# An antibody Fv against a Weeksellaceae DUF7683 domain

A methionine sat at the heart of the site on this DUF7683 domain-containing protein from Weeksellaceae, touched by both the heavy chain (HC) and light chain (LC) of the starting Fv. All complex structures were predicted, and effects on binding were judged from their computed interface scores, not measured.

Target: MNTSKTIEVYKRDEENPNKTYNLEFIKDYDISNISIKELKSIIIPIDDDVNLFLMYTLNVFQLTKIQELSNVFFDIDDNKYIYMFSQYST

Starting design: VH: QVQLKESGPGLVAPSQSLSITCTVSGFPFTISGYSWIRQPPGKGLEWLGVIWEDGGTHYNSAFLSRLSISKDNSKSQVFLKMNSLQTDDTAIYYCVRQWNFVLLVWGAGTTVTVSS VL: DVLMTQTPLSLPVSLGDQASISCRSSQSFNSPRGQRHFEWYLQKPGQSPQLLIYKASIRYSGVPDRFSGSGSGTDFTLKINRVEAEDLGLYYCFQSRRFPYTFGGGTKLEIK

In silico complex, binder last:
Amino acid sequence: MNTSKTIEVYKRDEENPNKTYNLEFIKDYDISNISIKELKSIIIPIDDDVNLFLMYTLNVFQLTKIQELSNVFFDIDDNKYIYMFSQYST
Amino acid sequence: QVQLKESGPGLVAPSQSLSITCTVSGFPFTISGYSWIRQPPGKGLEWLGVIWEDGGTHYNSAFLSRLSISKDNSKSQVFLKMNSLQTDDTAIYYCVRQWNFVLLVWGAGTTVTVSS
Amino acid sequence: DVLMTQTPLSLPVSLGDQASISCRSSQSFNSPRGQRHFEWYLQKPGQSPQLLIYKASIRYSGVPDRFSGSGSGTDFTLKINRVEAEDLGLYYCFQSRRFPYTFGGGTKLEIK
Repeated sequence: MNTSKTIEVYKRDEENPNKTYNLEFIKDYDISNISIKELKSIIIPIDDDVNLFLMYTLNVFQLTKIQELSNVFFDIDDNKYIYMFSQYST
Repeated sequence: QVQLKESGPGLVAPSQSLSITCTVSGFPFTISGYSWIRQPPGKGLEWLGVIWEDGGTHYNSAFLSRLSISKDNSKSQVFLKMNSLQTDDTAIYYCVRQWNFVLLVWGAGTTVTVSS
Repeated sequence: DVLMTQTPLSLPVSLGDQASISCRSSQSFNSPRGQRHFEWYLQKPGQSPQLLIYKASIRYSGVPDRFSGSGSGTDFTLKINRVEAEDLGLYYCFQSRRFPYTFGGGTKLEIK
């Protein structure tokens, strides 16, 4: 299966800043240039999701590492946004 | 592996309340959300509501006035309470581990029959 | 509420046939990423439902590659390239874009 790899940016809920559901989508970044093997050094899969096909909420440390590996500049503002790794079929 | 086991009353009289306990094992309970879904006999699936990792809830508006979902992180349990049962509330009730938007792992379900 | 309309309601097949199940939502998911809110579930006889396809087209772990999902906007399709006996049961589409989350009415895949 061929997929694109993305970092999706969502607006934090003003009333509940730790909420990770039903958030407004802002934009995404394409990080398809890095491998799942490299990403698994940063993102710990749940269950047996060995290909990281589920969605994963990222902290600032994980974002910084992915930015370094991908050479994609992210506008990181952890106070305003929540970031999720996701893959989509191409 | 991940298991969800529902435990409920089986038979409930009309106008009474339903309480179902879902016990989760084989997975870190607190990092996931949980949905309740029911299936009346011979019919389709109906989503009742969800409880998120942080304890926030959202209920199907059709049940909002009589439905409550809660959890106990220390026991790895999710609870469904539904008031004012009627015969058309007869169904199999499922506890489901939800990861973001995905209903990943379903319990076996527990049958609740509402009958006088 | 988002109405999910599945067709057909019953799909009789012979083993080895191709099968195609359609699901149409009453609301378009306006974003290119709207497909992340669309799944297919299979309920085999006597079992609880199980995840088949999520993000409209990604097979869940252990799902055979004879299953494929496609679609966007309002129209989604599940295809089974070569039906096997273990594929028989009730198929449901599901959306989580808008509360309440809703399922389609179901499609029964059964032997002719």

Numbering is sequential along each chain. Antibody residues carry HC or LC, and unprefixed residues belong to the target.

That methionine, Met55, lay in a hydrophobic stretch from Phe53 to Tyr56, gripped by CDR-H3 and the CDR-L2 region. CDR-H2 met the loop from Asn16 to Tyr21, while CDR-L1 reached the strands bearing Glu8, Tyr10 and Tyr88.

## CDR-H3 and its neighbours

HC N100K scored far above the starting design and became the running best. The asparagine had hydrogen-bonded to the Met55 backbone, whereas the lysine lay against Met55 and Met84 and hydrogen-bonded to Thr57. Lysine probably suited this spot because it offers methionines a hydrocarbon stem and threonine a polar tip.

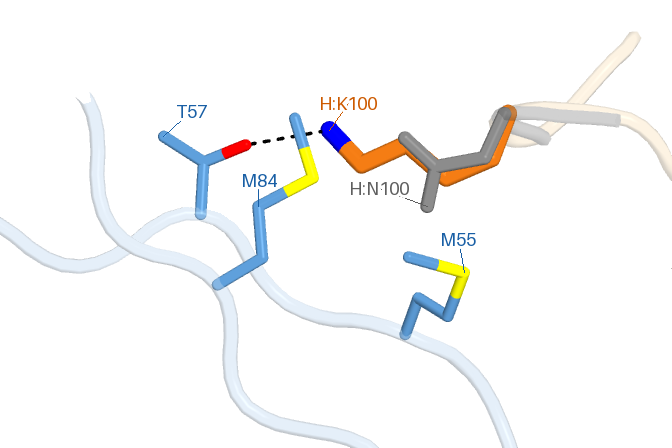
HC N100K beside Met55, Thr57 and Met84, with the old side chain gray, the new one orange and target residues blue. The close-ups each come from a single predicted structure, whose polar contacts are dashed; the description keeps to bonds found in a majority of the models.

The predicted effect of HC G56L with LC R36H was negative. The leucine reached Asn16, which lost its hydrogen bond to HC Asp54. In CDR-L1, histidine kept contact with Met55 and Tyr88, but traded the arginine's Glu8 salt bridge for a hydrogen bond and let go of Tyr10. LC Arg33 picked up a bridge to Glu8, apparently without making up for the pair of substitutions.

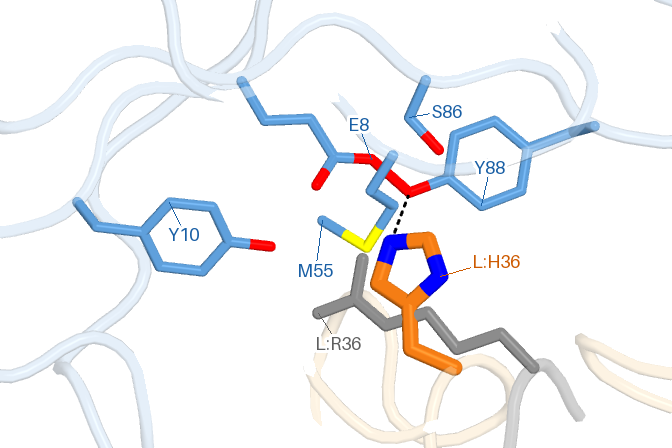
LC R36H among Glu8, Tyr10, Met55 and Tyr88.

HC F27Y/D54H/R97I scored far below the running best. The original residues had supplied packing against Ile46, contacts with Asn16 and Tyr21, and a salt bridge to Asp47, respectively. Removing that charge pair was a plausible cost, but the mutant could not be placed reliably, so its contacts were unknown.

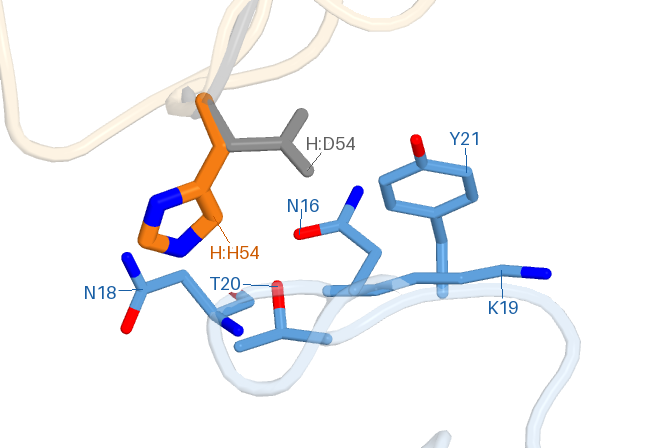
HC D54H laid onto the earlier design's pose, near Asn16, Asn18 and Tyr21.

HC D54E alone scored about level with the running best and was not kept. Glutamate preserved the Asn16 hydrogen bond and rested against Asn18 and Lys19 instead of Tyr21, seemingly an even exchange.

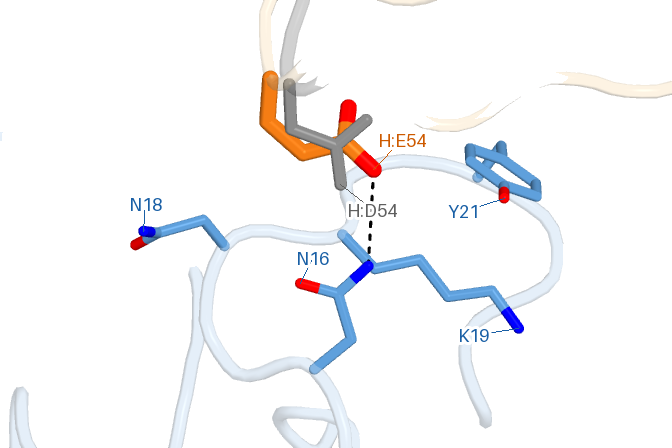
HC D54E with Asn16, Asn18, Lys19 and Tyr21.

For HC K100P, the predicted effect was strongly negative. No dependable binding arrangement emerged. Proline lacks the reach and polar tip with which lysine had engaged Met55, Met84 and Thr57, and its ring may also have distorted CDR-H3.

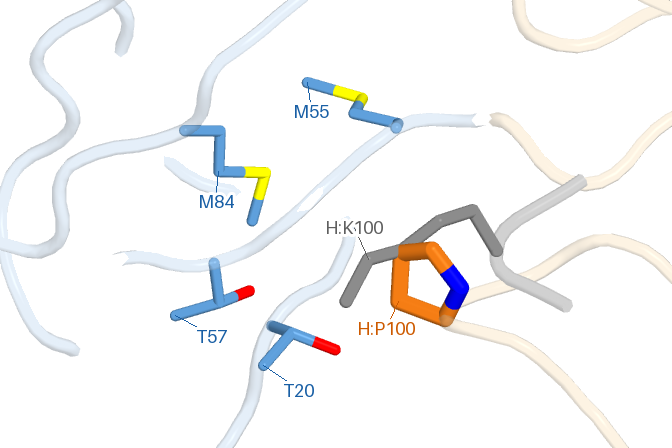
HC K100P near Met55, Thr57 and Met84.

## CDR-H2 and the acidic loop

HC D54E/H58N scored above the running best and replaced it. HC Glu54 hydrogen-bonded to both Asn16 and Tyr21 and leaned on Asn18, while neighbouring HC Glu53 gained a bond to Thr20. HC Asn58 only grazed Tyr21, where the histidine had made no lasting contact. Since HC D54E alone had been neutral, the asparagine seemed to matter, perhaps by letting CDR-H2 settle against these polar side chains.

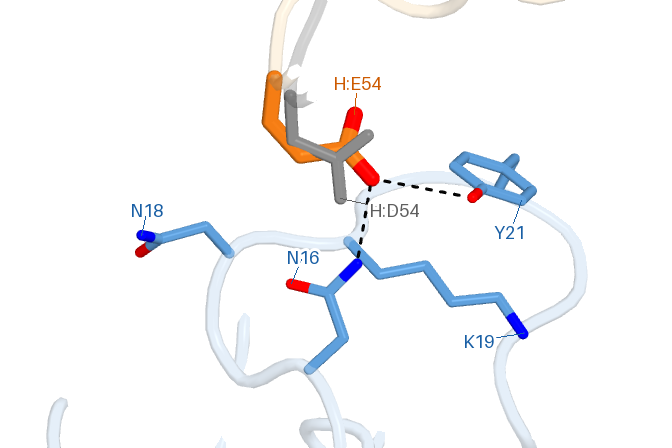
HC D54E facing Asn16, Asn18, Lys19 and Tyr21.

Combining HC E53F with LC P32E/S61T had a large negative predicted effect. Phenylalanine replaced the Thr20 hydrogen bond with packing against Asn18 and Thr20, and HC Glu54 lost its bond to Tyr21. LC position 32 moved from Tyr88 to Phe25, while LC Thr61 gained a bond to the Asp48 backbone. An aromatic ring may have been a poor match for the polar loop, though its share of the loss was not isolated.

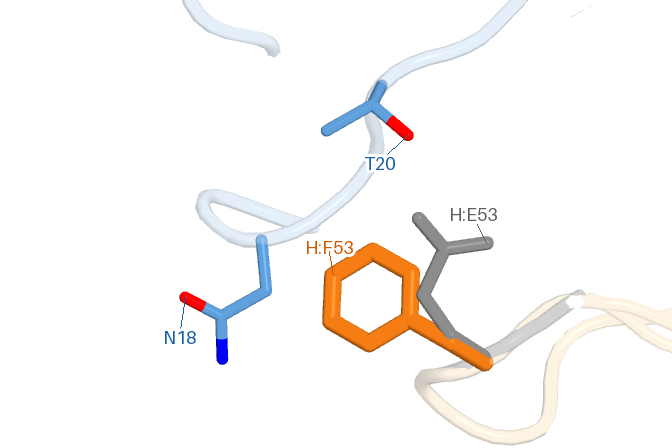
HC E53F against Asn18 and Thr20.

The mutant carrying HC R97H and LC S61D/F99V scored far below the running best. Histidine gave up the Asp47 salt bridge, LC Asp61 brought a negative charge close to Asp48, and valine lost a faint contact with Asn22. Both charge changes probably worked against this acidic loop.

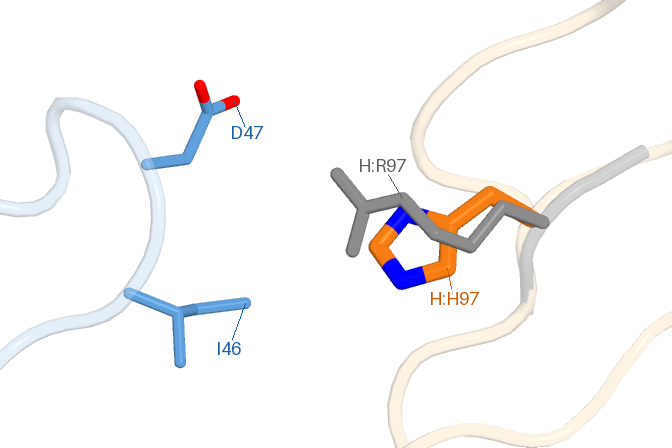
HC R97H near Ile46 and Asp47.

On its own, HC G56L was neutral in the predictions and was set aside. Where glycine had only brushed Tyr21, leucine covered Asn16, Lys19 and Tyr21. HC Asn58 and LC Phe99 also engaged Tyr21, but HC Glu54 lost its bonds to Asn16 and Tyr21, which may have cancelled the gain.

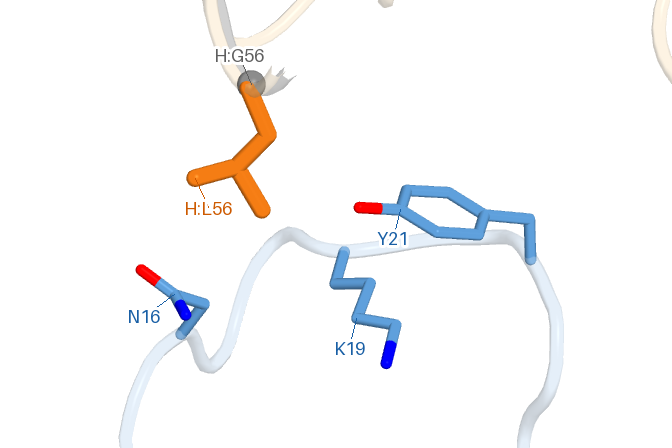
HC G56L with Asn16, Lys19 and Tyr21.

HC E53A/E54D scored below the running best. Alanine could not bond to Thr20, and the shorter aspartate held Asn16 but lost Asn18 and Tyr21. The reach of the two glutamates appeared useful here.

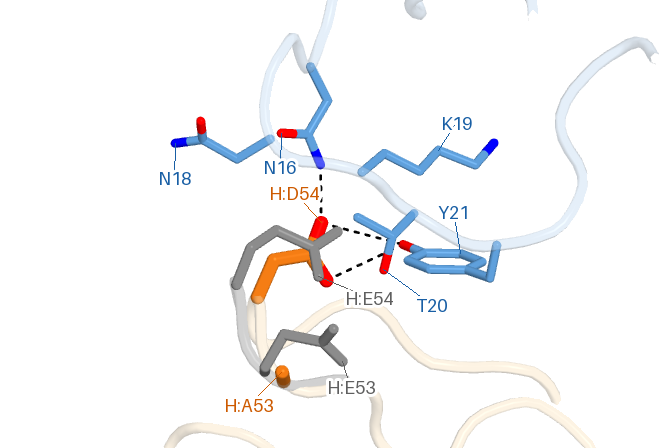
HC E53A/E54D along the loop from Asn16 to Tyr21.

## Around Phe53 and Leu54

With HC L104Y and LC S57I, the predicted effect was strongly negative. Tyrosine retained the leucine's contact with Leu54 and added Ile46, Asp47 and a hydrogen bond to Asp48. Isoleucine exchanged the serine's bond to Ser89 for packing against Met1 and Ser89. These more extensive contacts did not explain the loss.

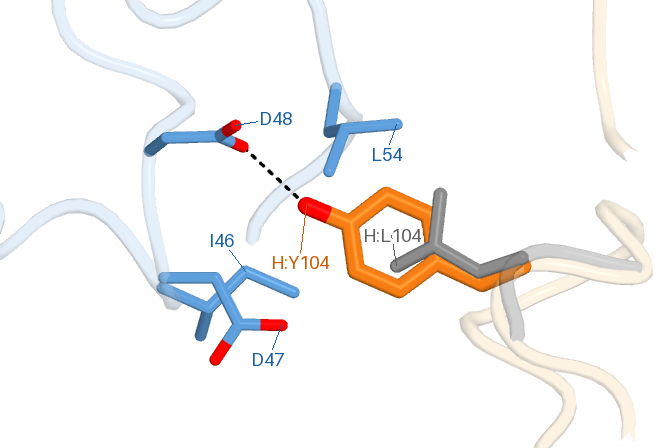
HC L104Y among Ile46, Asp47, Asp48 and Leu54.

HC E54G together with LC Y54E scored far below the running best. The modelled complex was too uncertain to read. Glycine removed the side chain that had bonded to Asn16 and Tyr21, and glutamate put a charge where a framework tyrosine had covered Phe53 and Leu54. Either could have been costly.

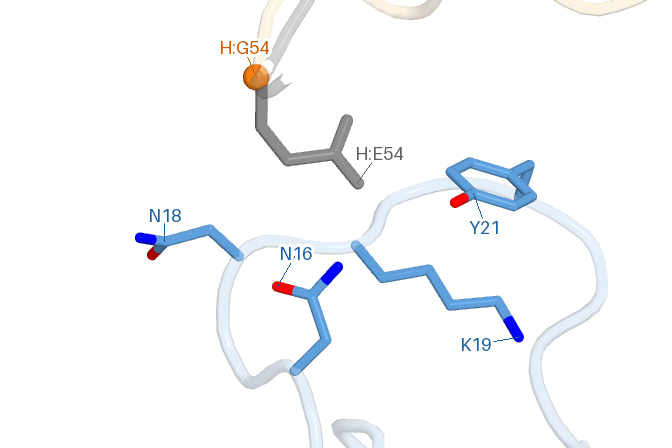
HC E54G superimposed on the earlier design's pose, beside Asn16, Asn18 and Tyr21.

## CDR-L1 and the strands

HC G56L with LC P32H/G34E had a positive predicted effect, and this mutant became the running best. The leucine again covered Asn16, Lys19 and Tyr21 at the expense of the HC Glu54 hydrogen bonds. LC His32 lay against Tyr88 as proline had, LC position 34 made no stable contact before or after, and LC Ser57 lost its bond to Ser89. Because the leucine alone had been neutral, the CDR-L1 pair presumably contributed, though the contacts did not show how.

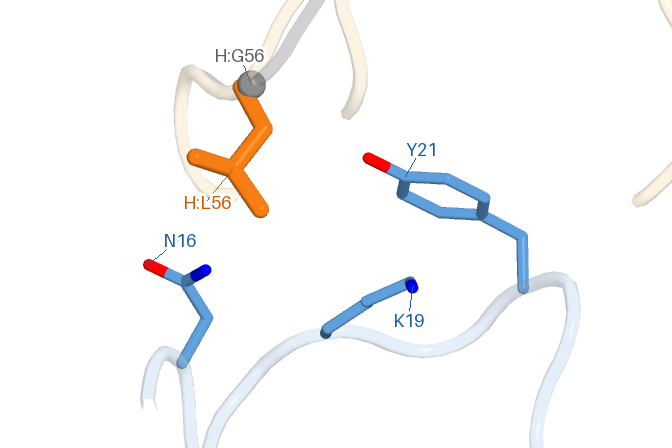
HC G56L beside Asn16, Lys19 and Tyr21.

HC E54P/L104S plus LC R33E scored far below this new running best. Proline lost Asn18, serine left Leu54 and merely skimmed Asp47, and LC Glu33 kept Phe25 but lost Glu8. Reduced hydrophobic cover and an acid replacing an arginine near Glu8 were both plausible causes.

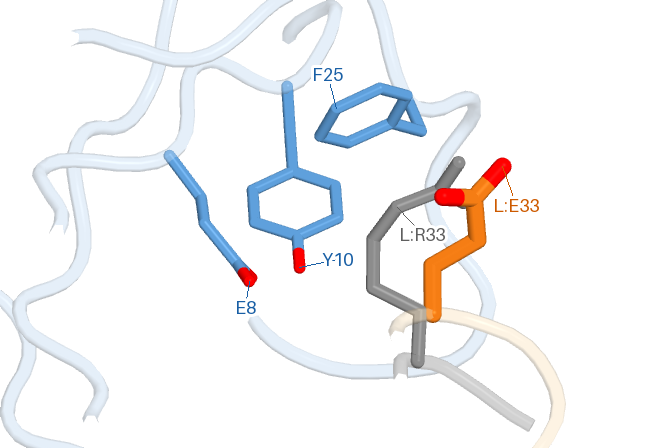
LC R33E near Glu8, Tyr10 and Phe25.

The predicted effect was negative for HC F101W with LC R36S/I58Q. Tryptophan reached Met55, but serine abandoned the arginine's contacts with Glu8, Tyr10 and Met55. Glutamine kept Phe53 and traded Met1 for a bond to the Gln87 backbone, while HC Leu56 slipped off Lys19 and Tyr21. The new contacts apparently did not repay those lost.

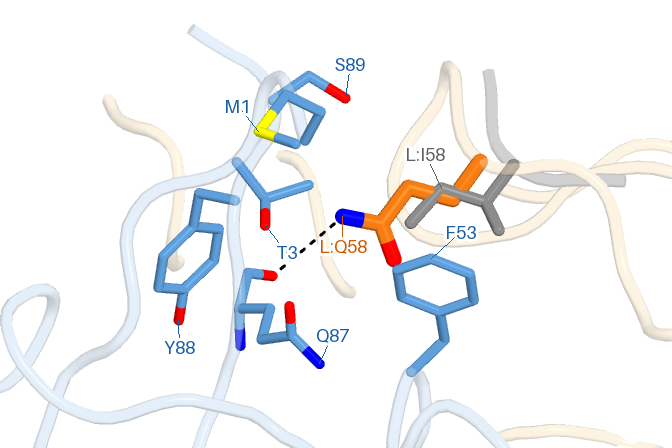
LC I58Q with Met1, Phe53 and Gln87.

HC E53P paired with LC R36H scored below the running best. Proline removed only a marginal contact with Thr20, whereas histidine rested on Tyr88 and gave up Glu8, Tyr10 and Met55. Every mutant lacking LC Arg36 had fallen back, suggesting that its length and charge mattered, although it was never changed alone.

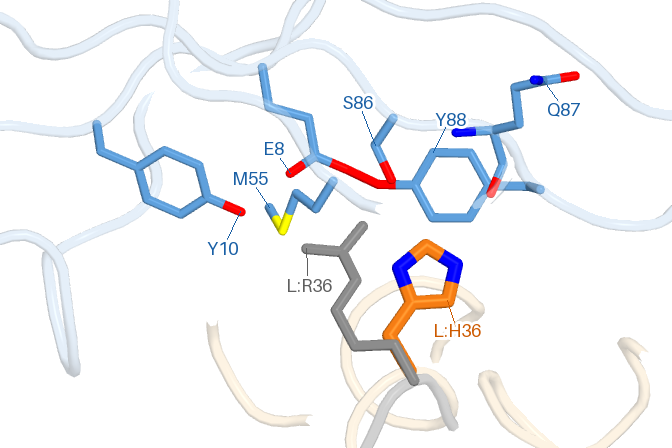
LC R36H amid Glu8, Tyr10, Met55 and Tyr88.

## The whole interface

The overall best design carried HC D54E/G56L/H58N/N100K and LC P32H/G34E. It scored far above the start, with a confidently predicted interface.

Final design: VH: QVQLKESGPGLVAPSQSLSITCTVSGFPFTISGYSWIRQPPGKGLEWLGVIWEEGLTNYNSAFLSRLSISKDNSKSQVFLKMNSLQTDDTAIYYCVRQWKFVLLVWGAGTTVTVSS VL: DVLMTQTPLSLPVSLGDQASISCRSSQSFNSHREQRHFEWYLQKPGQSPQLLIYKASIRYSGVPDRFSGSGSGTDFTLKINRVEAEDLGLYYCFQSRRFPYTFGGGTKLEIK

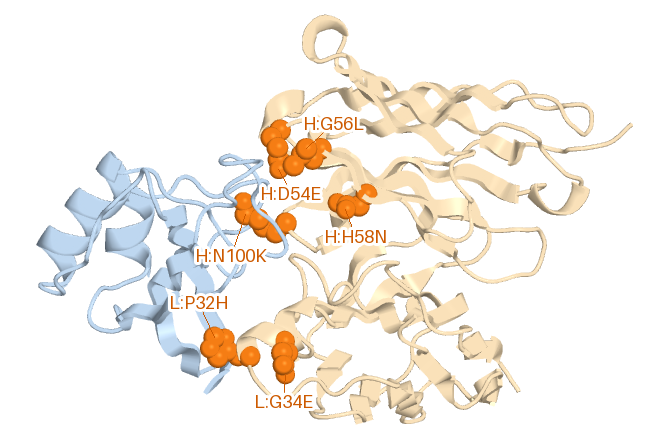
The final complex, with the target pale blue, the binder pale orange and side chains that differ from the start as orange spheres.

The predictions most clearly favored a long side chain with a polar tip at HC position 100, where lysine spanned Met55 and Thr57. Around it, the best design retained hydrophobic cover from HC Trp99, HC Leu104, LC Tyr54 and LC Ile58 over the Phe53 to Tyr56 stretch. LC Lys55 bonded to Ser86 and nearby backbone, though neither it nor HC Trp99 was varied.

On the flanks, the predictions favored arginines at HC 97 and LC 36, facing Asp47 and Glu8. The Tyr21 loop suited a mixture of packing and polar groups, supplied by HC Trp52, HC Glu54, HC Leu56 and HC Asn58. LC His32 and LC Glu34 were favored together alongside that leucine, for unclear reasons.

The predictions argued against proline at HC 100. On evidence from combined substitutions only, they also argued against shortening either salt-bridging arginine, placing acids near Asp48 or Glu8, and putting charged, smaller or bulkier polar side chains in the cover over Leu54.